# Mutating a minibinder against a Xanthomonas BLUF domain-containing protein

The target is a BLUF domain-containing protein from Xanthomonas, possibly just one domain of it.

Target sequence: MKNLPLYAVAYVSEVRRPMSVAEIDRLLVSASARNGQLGVTGVLLHDGLRFFQYIEGAPANVREIYDRIKLSSRHDLIAEVYNGPITERHFPGWQMACRKVEIGSIVQISAQRWDRTRIALAAAGTKPEAIRQLLAFWDES

Starting binder: MKSDDFFRIRDGKEFYFLAPKNFEDLDKIYEEIKKNTKDEEYFKLFKLYYEAWKNIDKLDIDDYI

Here is the predicted structure of the unmutated complex.
């Protein structure tokens, strides 16, 4: 199989108002369909107040998705954790792995350097318990 | 291709979507699920996925995450 150039973005955002379960379901379903169409894979964490998202795929597709994410009125971006090329996918089996996490966990992720974030995302893989390990990596001191 | 390969909803505190192993005939898969599903809530969400897939260029900016 031919290796194509890859790109990734990781960011933290804050919701402008609380979202219902149905609203979150709709966003996740739409994001998954978009990702499937565009060959994008990734992970989304939410804690009721904030999102952390990592997406990866073809450079043009990832950049366009991120540009549109930044325009959404549902949230404000508060941190860009990574925006650049990558050598391999970290979540190749997931149109979107999504998990609700404890409040405050995402703030800790946004304070971390990308080197640690990348290692933790690789360890998170496609398993729910790997996502818990990612969050434990960013425990508050 | 089974619906479970695309879509996981309501496993408690989380849900996620797997990358499909193959995208070649989503219309056929949709009709099979519509015909055979016994879980109306699951079908409602799968229908949203199918419609978003078919209309990705028309997705509202506020539906982007």
């Amino acid at each position: 199989m031919k290796n194509l150039p890859l790109y990734a973005v990781a960011y933290v955002s804050e919701v402008r108002r609380p979202m219902s379960v149905a609203e979150i379901d709709r966003l996740l379903v739409s994001a998954s369909a978009r990702n499937g169409q565009l060959g994008v894979t990734g992970v989304l964490l939410h804690d009721g107040l904030r999102f952390f998202q990592y997406i990866e795929g073809a450079p043009a597709n990832v950049r366009e998705i991120y540009d549109r994410i930044k325009l959404s009125s549902r949230h404000d971006l508060i941190a860009e954790v990574y925006n650049g090329p990558i050598t391999e996918r970290h979540f190749p089996g997931w149109q979107m792995a999504c998990r609700k996490v404890e409040i405050g966990s995402i703030v800790q992720i946004s304070a971390q350097r990308w080197d640690r974030t990348r290692i933790a995302l690789a360890a998170a893989g496609t398993k729910p318990e790997a996502i818990r390990q990612l969050l434990a990596f960013w425990d508050e001191s | 291709m089974k619906s479970d390969d695309f879509f996981r909803i309501r496993d408690g505190k989380e849900f996620y979507f797997l990358a499909p192993k193959n995208f070649e005939d989503l219309d056929k898969i949709y009709e099979e699920i519509k015909k055979n599903t016994k879980d109306e809530e699951y079908f409602k969400l799968f229908k949203l996925y199918y419609e978003a897939w078919k209309n990705i260029d028309k997705l509202d900016i506020d539906d982007y995450i």

All structures and outcomes here are computational predictions, and none has been tested experimentally.

## Round 1: p.Ala19Ser

The loop mutation p.Ala19Ser is predicted to be neutral, so the starting design remains the reference. Alanine rests against target Gly93 and Trp94, with a backbone hydrogen bond to Gly93. The more polar serine only grazes them, suggesting that this bond is dispensable.

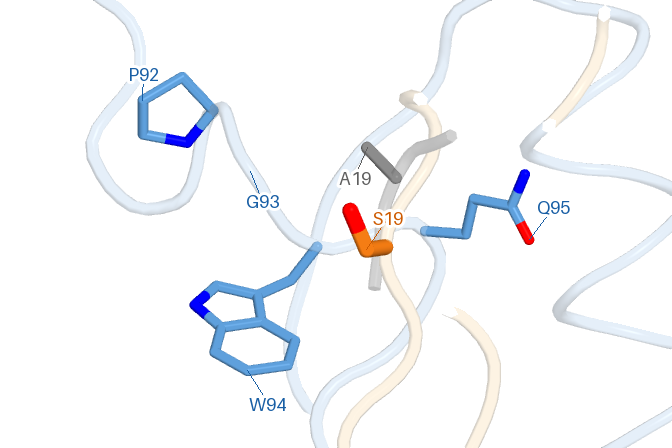
Binder p.Ala19Ser near target Gly93 and Trp94, with the old side chain gray, the new one orange and target residues blue. Dashes in these pictures mark polar contacts in a single prediction; only those that persist from model to model count as bonds in the text.

## Round 2: p.Leu45Met

In the second helix, p.Leu45Met is predicted to be tolerated, without improving on the reference. Leucine touches target Asp25 and Val29, while flexible methionine keeps only Asp25. Binder Leu48 now reaches target Arg26, which may compensate.

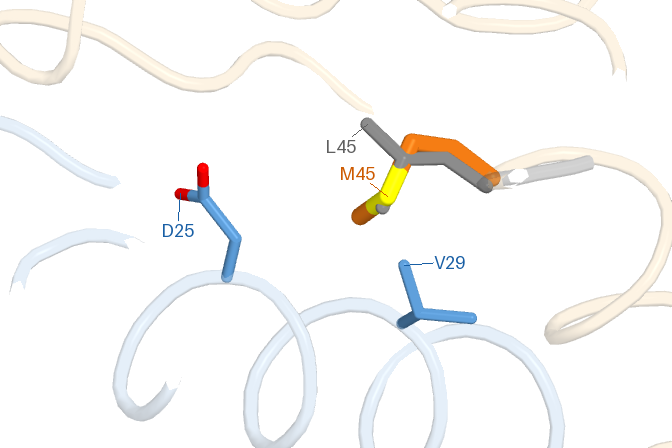
Binder p.Leu45Met with target Asp25 and Val29.

## Round 3: p.Phe15Tyr + p.Glu24Lys + p.Ile56Leu

Together, p.Phe15Tyr + p.Glu24Lys + p.Ile56Leu score about level with the reference and are not kept. On the binder's second strand, residue 15 trades target Asp25 and Leu28 for packing and a backbone hydrogen bond with Cys98. Helix residue 24 has no stable target contact either way, and loop residue 56 stays against target Arg34 and Gln37.

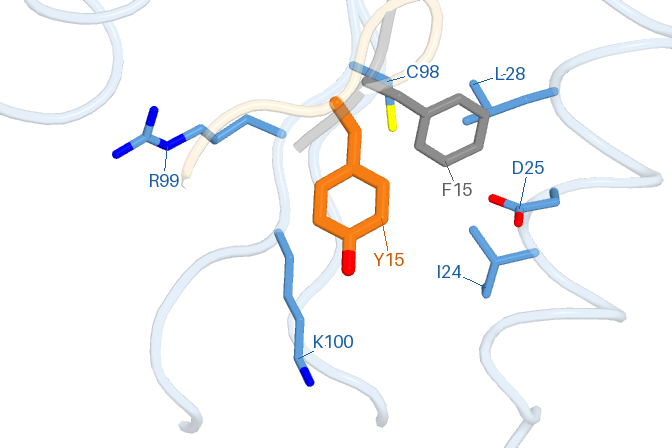
Binder p.Phe15Tyr with target Asp25, Leu28 and Cys98.

## Round 4: p.Phe23Tyr + p.Asp63Glu

Little change in affinity is expected from p.Phe23Tyr + p.Asp63Glu, and the reference stands. Tyr23, in the binder's first helix, meets target Gly36 more fully than phenylalanine does. In the C-terminal tail, the longer Glu63 preserves the salt bridge to target Arg26 but loses the one to Arg74.

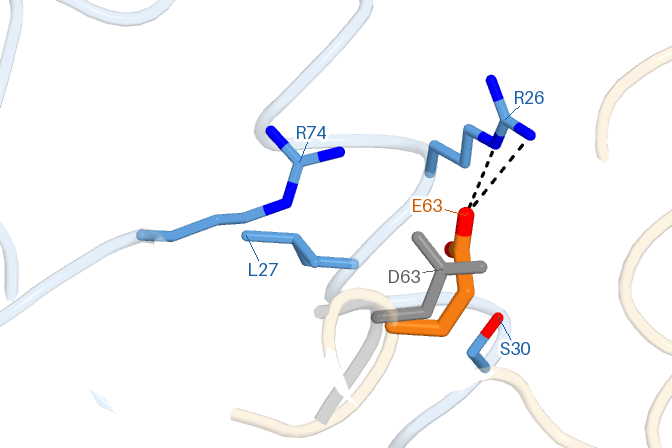
Binder p.Asp63Glu with target Arg26 and Arg74.

## Round 5: p.Tyr64Phe

The tail mutation p.Tyr64Phe is predicted to be neutral and is set aside. Removing the hydroxyl costs a hydrogen bond to target Arg68, but the ring still lies against Arg34, Arg68 and Ile69. The hydroxyl apparently adds little.

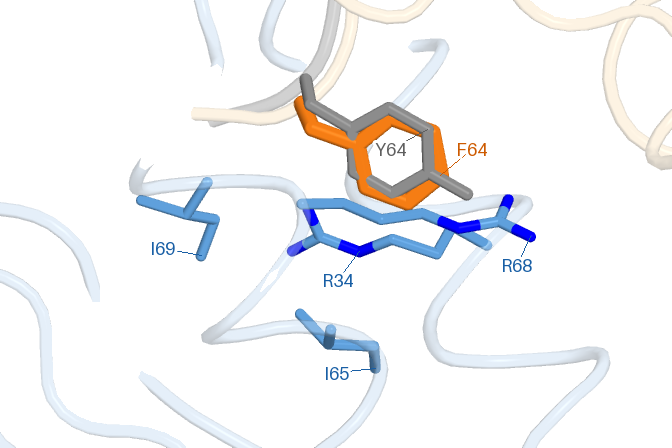
Binder p.Tyr64Phe among target Arg34, Arg68 and Ile69.

## Round 6: p.Tyr16Pro

By the score, p.Tyr16Pro is neither superior nor inferior, leaving the reference unchanged. This second-strand position loses its packing with target Trp94 and Ala97, and binder Phe17 loses a backbone hydrogen bond to target Met96. Proline usually disrupts strands, and the contacts do not explain the tolerance.

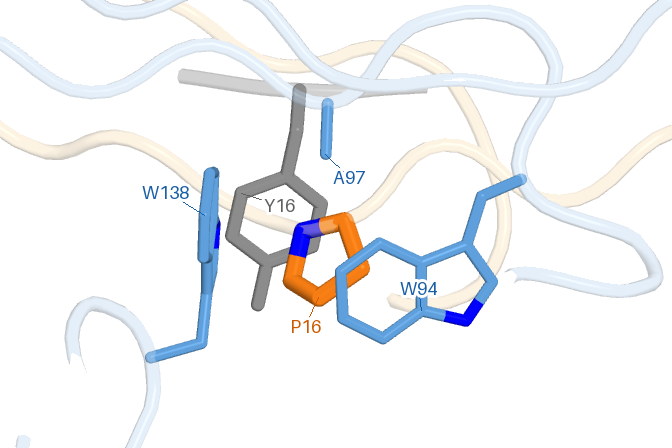
Binder p.Tyr16Pro, old binder overlaid on the new pose, with target Trp94 and Ala97.

## Round 7: p.Glu14Tyr + p.Ile61Leu

The pair p.Glu14Tyr + p.Ile61Leu is predicted to be neutral and is not adopted. On the second strand, tyrosine replaces a salt bridge to target Arg99 with packing against the same residue. In the tail, Leu61 retains target Arg68 but gives up Leu71.

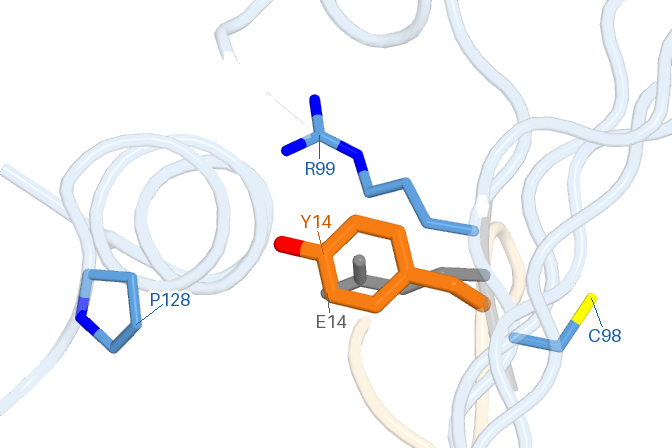
Binder p.Glu14Tyr beside target Arg99.

## Round 8: p.Phe7Gln

The mutation p.Phe7Gln is predicted to boost binding greatly and gives a new reference. Phenylalanine on the first strand leans on target Val29, whereas glutamine finds no stable partner. The binder repositions, and its second strand loses contacts with target Leu28, Trp94 and Arg99. Those losses do not explain the gain, but removing the hydrophobic ring may let the binder settle into a better arrangement.

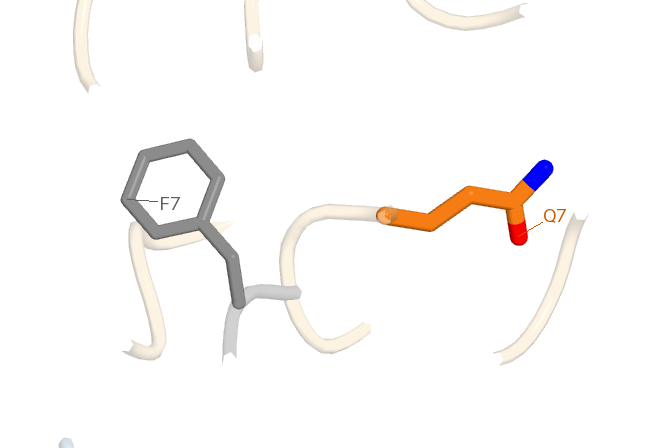
Binder p.Phe7Gln, with the old binder overlaid on the new pose.

## Round 9: p.Ile9Gln + p.Tyr16Arg

Combining p.Ile9Gln + p.Tyr16Arg is predicted to be severely damaging, so both are dropped. In the repositioned reference, binder Tyr16 nestles among target Val21, Ile24, Leu28, Cys98 and Lys100 and hydrogen-bonds to His46. Arginine holds none of these, plausibly because its charge suits this largely nonpolar patch poorly. First-strand residue 9 goes from no stable contact to brushing target Trp94 and Ala97, and may share the blame.

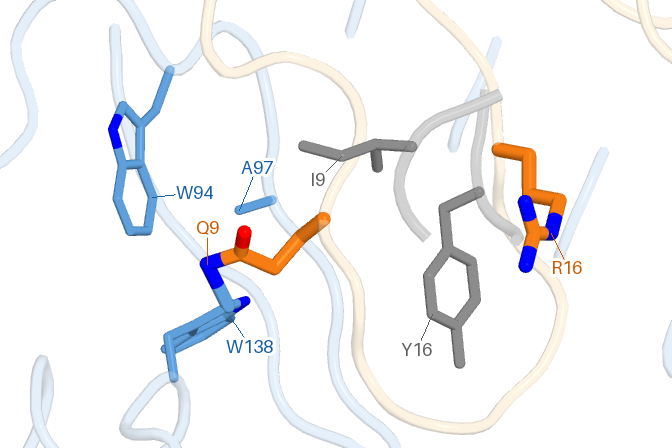
Binder p.Ile9Gln + p.Tyr16Arg, old binder overlaid on the new pose, with target Trp94 and Ala97.

## Round 10: p.Asp4Leu

In the N-terminal loop, p.Asp4Leu is expected to reduce affinity sharply and is rejected. Neither residue touches the target consistently. The binder shifts, so the effect may be indirect; no contact at this position accounts for it.

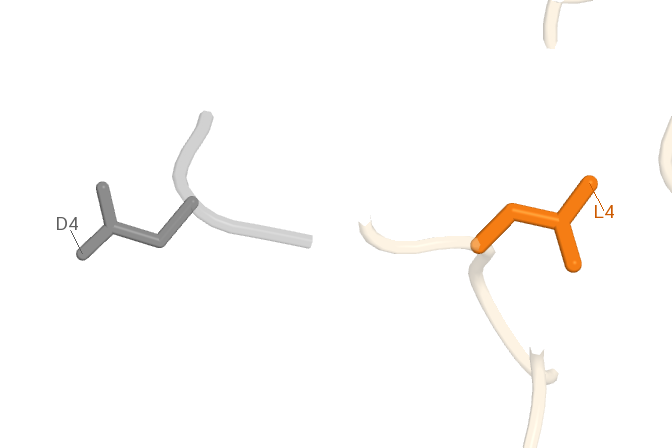
Binder p.Asp4Leu, with the old binder overlaid on the new pose.

## Round 11: p.Asp5Ala + p.Arg8Leu

Predicted to be beneficial, p.Asp5Ala + p.Arg8Leu joins the reference. The binder moves again. First-strand residue 5, previously unengaged, now touches target Trp94 and forms backbone hydrogen bonds with Gly93 and Gln95. Binder residue 8 exchanges a salt bridge with target Asp25 for hydrophobic contact with Leu28 and Cys98, while binder Phe6 gains target Leu28 and Val29. Better docking of this strand probably explains the gain, though neither mutation is tested alone.

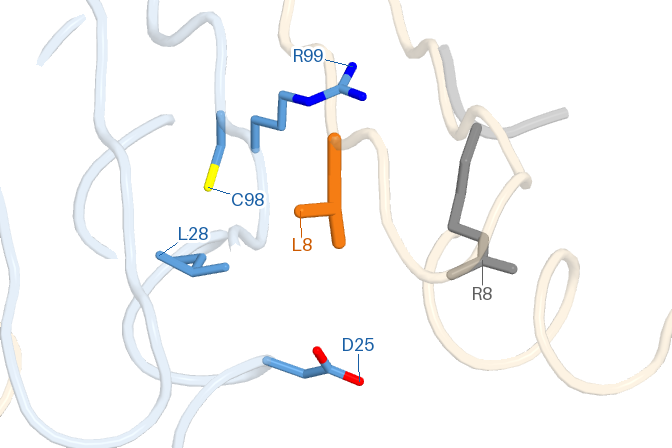
Binder p.Arg8Leu, old binder overlaid on the new pose, with target Asp25, Leu28 and Cys98.

## Round 12: p.Trp53Lys

With p.Trp53Lys, the design is far inferior by the score, so tryptophan stays. From the second helix, its broad ring covers target Ala33 and Gly36, small residues that leave room for a flat partner. Slender, charged lysine reaches only Ala33, and binder Leu59 also loses target Ser30 and Arg34. This surface seems to need the bulkier cover.

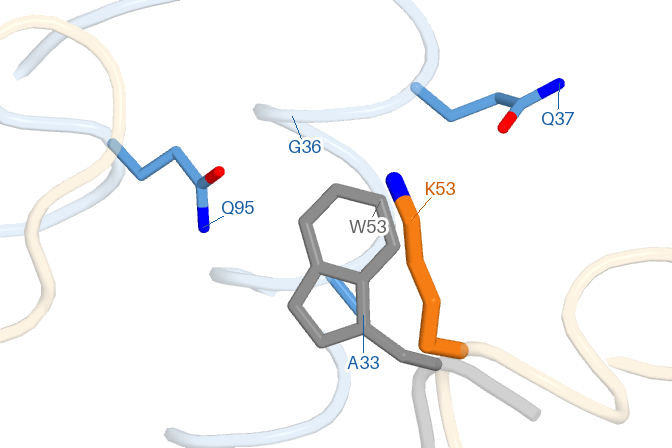
Binder p.Trp53Lys with target Ala33, Gly36 and Gln37.

## Round 13: p.Asp4Leu + p.Ala19Ser + p.Ile61Pro

The loop mutations p.Asp4Leu + p.Ala19Ser + p.Ile61Pro are together expected to enhance affinity and are carried forward. Binder Leu4 rests on target Gly93, replacing backbone hydrogen bonds to Gly93 and Gln95. Residue 19 still only skims target Gln95, and Pro61 leaves target Arg68 and Leu71 to graze Arg34.

Nearby, binder Asp60 gains a salt bridge to target Arg74, so proline may help shape the tail, but the credit cannot be divided. Notice that p.Asp4Leu, harmful alone in an earlier pose, is accommodated in this context.

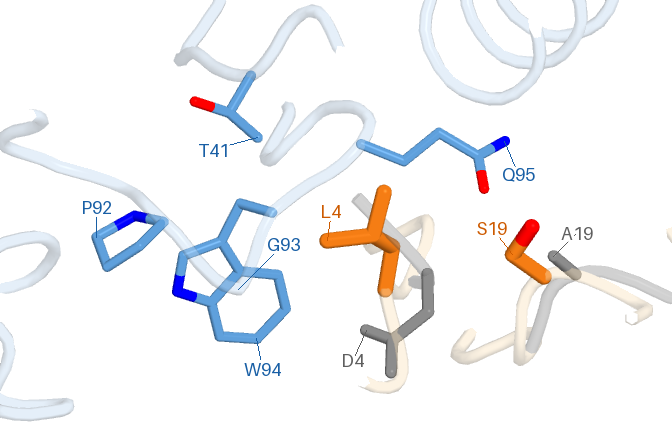
Binder p.Asp4Leu + p.Ala19Ser with target Gly93, Trp94 and Gln95.

## Round 14: p.Phe6Val

On the first strand, p.Phe6Val is predicted to diminish binding greatly and is discarded. Phenylalanine spans target Leu28, Val29, Ser32 and Met96, bridging a helix and a strand. Valine touches only Ser32 and Gln95. Although hydrophobic and well suited to strands, it appears too short to fill this site.

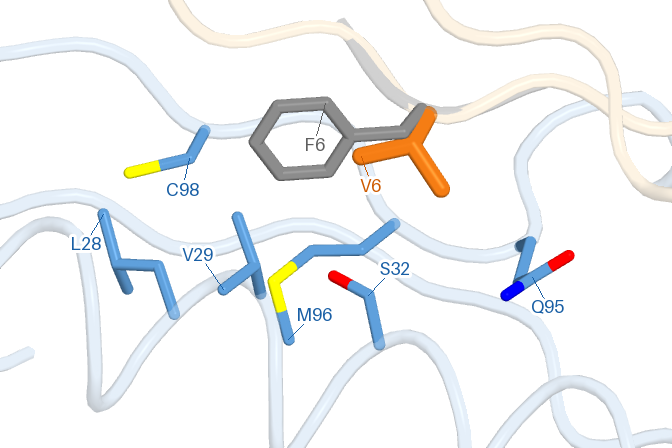
Binder p.Phe6Val with target Leu28, Val29, Ser32 and Met96.

## Round 15: p.Ser3Asn + p.Ile56Val + p.Asp63Tyr

The set p.Ser3Asn + p.Ile56Val + p.Asp63Tyr is predicted to be strongly deleterious, and the reference holds. Loop residue 3 hardly meets target Gly93 either way, while residue 56 keeps target Gln37 and swaps Ala33 for Arg34. Tyr63 packs more widely and hydrogen-bonds to target Glu23 and Arg74, but forfeits the salt bridges to Arg26 and Arg74. Binder Asp60 loses its bridge too. Lost charge pairing is a plausible cause, though it is not isolated.

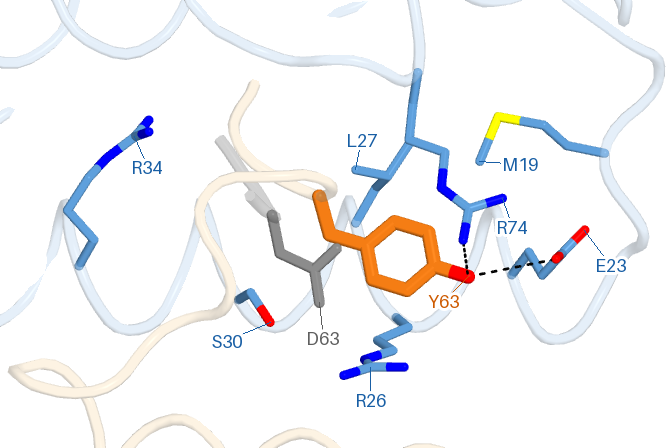
Binder p.Asp63Tyr with target Glu23, Arg26 and Arg74.

## Round 16: p.Phe6Val + p.Ile29Gln

A large drop in affinity is expected for p.Phe6Val + p.Ile29Gln, and neither is kept. Valine again loses target Leu28, Val29 and Met96. Residue 29, in the binder's first helix, makes no lasting target contact in either form. Round 14 suggests that the missing ring is explanation enough.

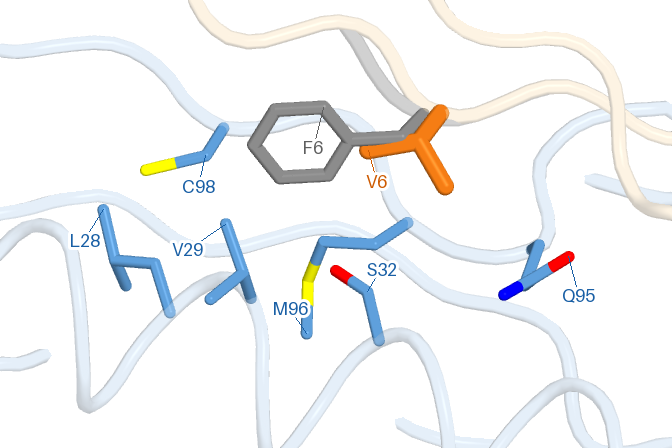
Binder p.Phe6Val near target Leu28, Val29 and Met96.

## Round 17: p.Phe6Val + p.Asp63Tyr

Pairing p.Phe6Val + p.Asp63Tyr is far inferior by the score, so the reference is retained. Val6 keeps only target Ser32. Tyr63 lies against target Arg26 and Arg74 and hydrogen-bonds to the latter, but cannot pair with their charges. Its added bulk evidently does not make up for the smaller residue 6.

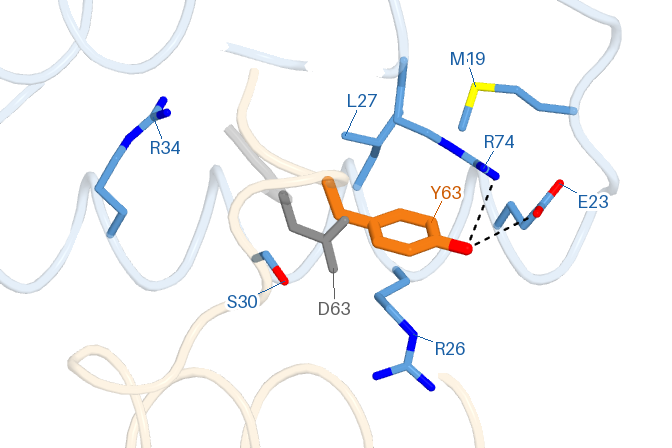
Binder p.Asp63Tyr near target Arg26, Leu27 and Arg74.

## Round 18: p.Asp63Ser + p.Tyr64Asp

In the tail, p.Asp63Ser + p.Tyr64Asp is predicted to be deleterious and is not adopted. Ser63 loses the salt bridges to target Arg26 and Arg74. Asp64 gains one to target Arg68 but sacrifices the ring's packing with Arg34 and Ile69. Moving the negative charge along the chain seems not to repay these combined losses.

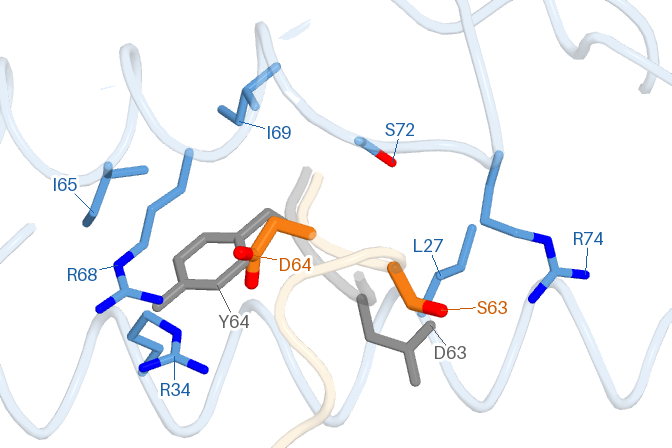
Binder p.Asp63Ser + p.Tyr64Asp with target Arg34, Arg68 and Arg74.

## Round 19: p.Ala5Ile + p.Gln7Phe + p.Leu48Glu

The combination p.Ala5Ile + p.Gln7Phe + p.Leu48Glu is predicted to be highly damaging and is rejected. In the reference, binder Ala5 and Gln7 pair with the target backbone between Gly93 and Cys98, and second-helix Leu48 touches target Asp25. The mutant cannot be placed reliably, so its contacts are unknown. Crowding at position 5, reversal of round 8 and repulsion between Glu48 and target Asp25 are all possibilities.

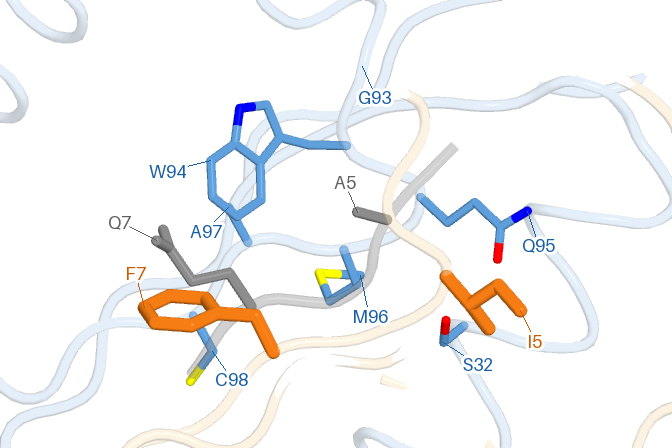
Binder p.Ala5Ile + p.Gln7Phe with target Gly93, Trp94, Met96 and Cys98.

## What this target wants from a binder

The best design comes from round 13 and is far superior to the start by the score, with a confidently predicted interface. It carries p.Asp4Leu + p.Asp5Ala + p.Phe7Gln + p.Arg8Leu + p.Ala19Ser + p.Ile61Pro.

Final binder: MKSLAFQLIRDGKEFYFLSPKNFEDLDKIYEEIKKNTKDEEYFKLFKLYYEAWKNIDKLDPDDYI

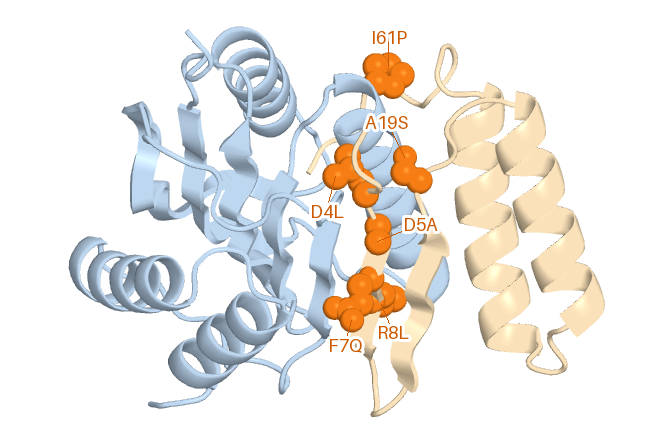
The final complex, with the target pale blue, the binder pale orange and side chains that differ from the start as orange spheres.

The predictions favor a first strand whose residues 5, 7 and 9 pair with the target backbone from Gly93 to Lys100. Glutamine is preferred to phenylalanine at 7, and a large aromatic at 6 fills the space between target Leu28, Val29 and Met96. Small Ala5 and hydrophobic Leu8 are supported as a pair.

On the binder's second helix, they favor a broad ring at 53 over target Ala33 and Gly36. In the tail, they favor acidic residues at 60 and 63 facing target Arg74, with 63 also reaching Arg26, and an aromatic at 64, although this evidence comes mostly from combined mutations.

The changes to avoid in these models are shrinking Phe6, putting lysine at 53 and probably removing the charge at 63. Recheck any preference when the pose moves, because the same position can then face a different surface.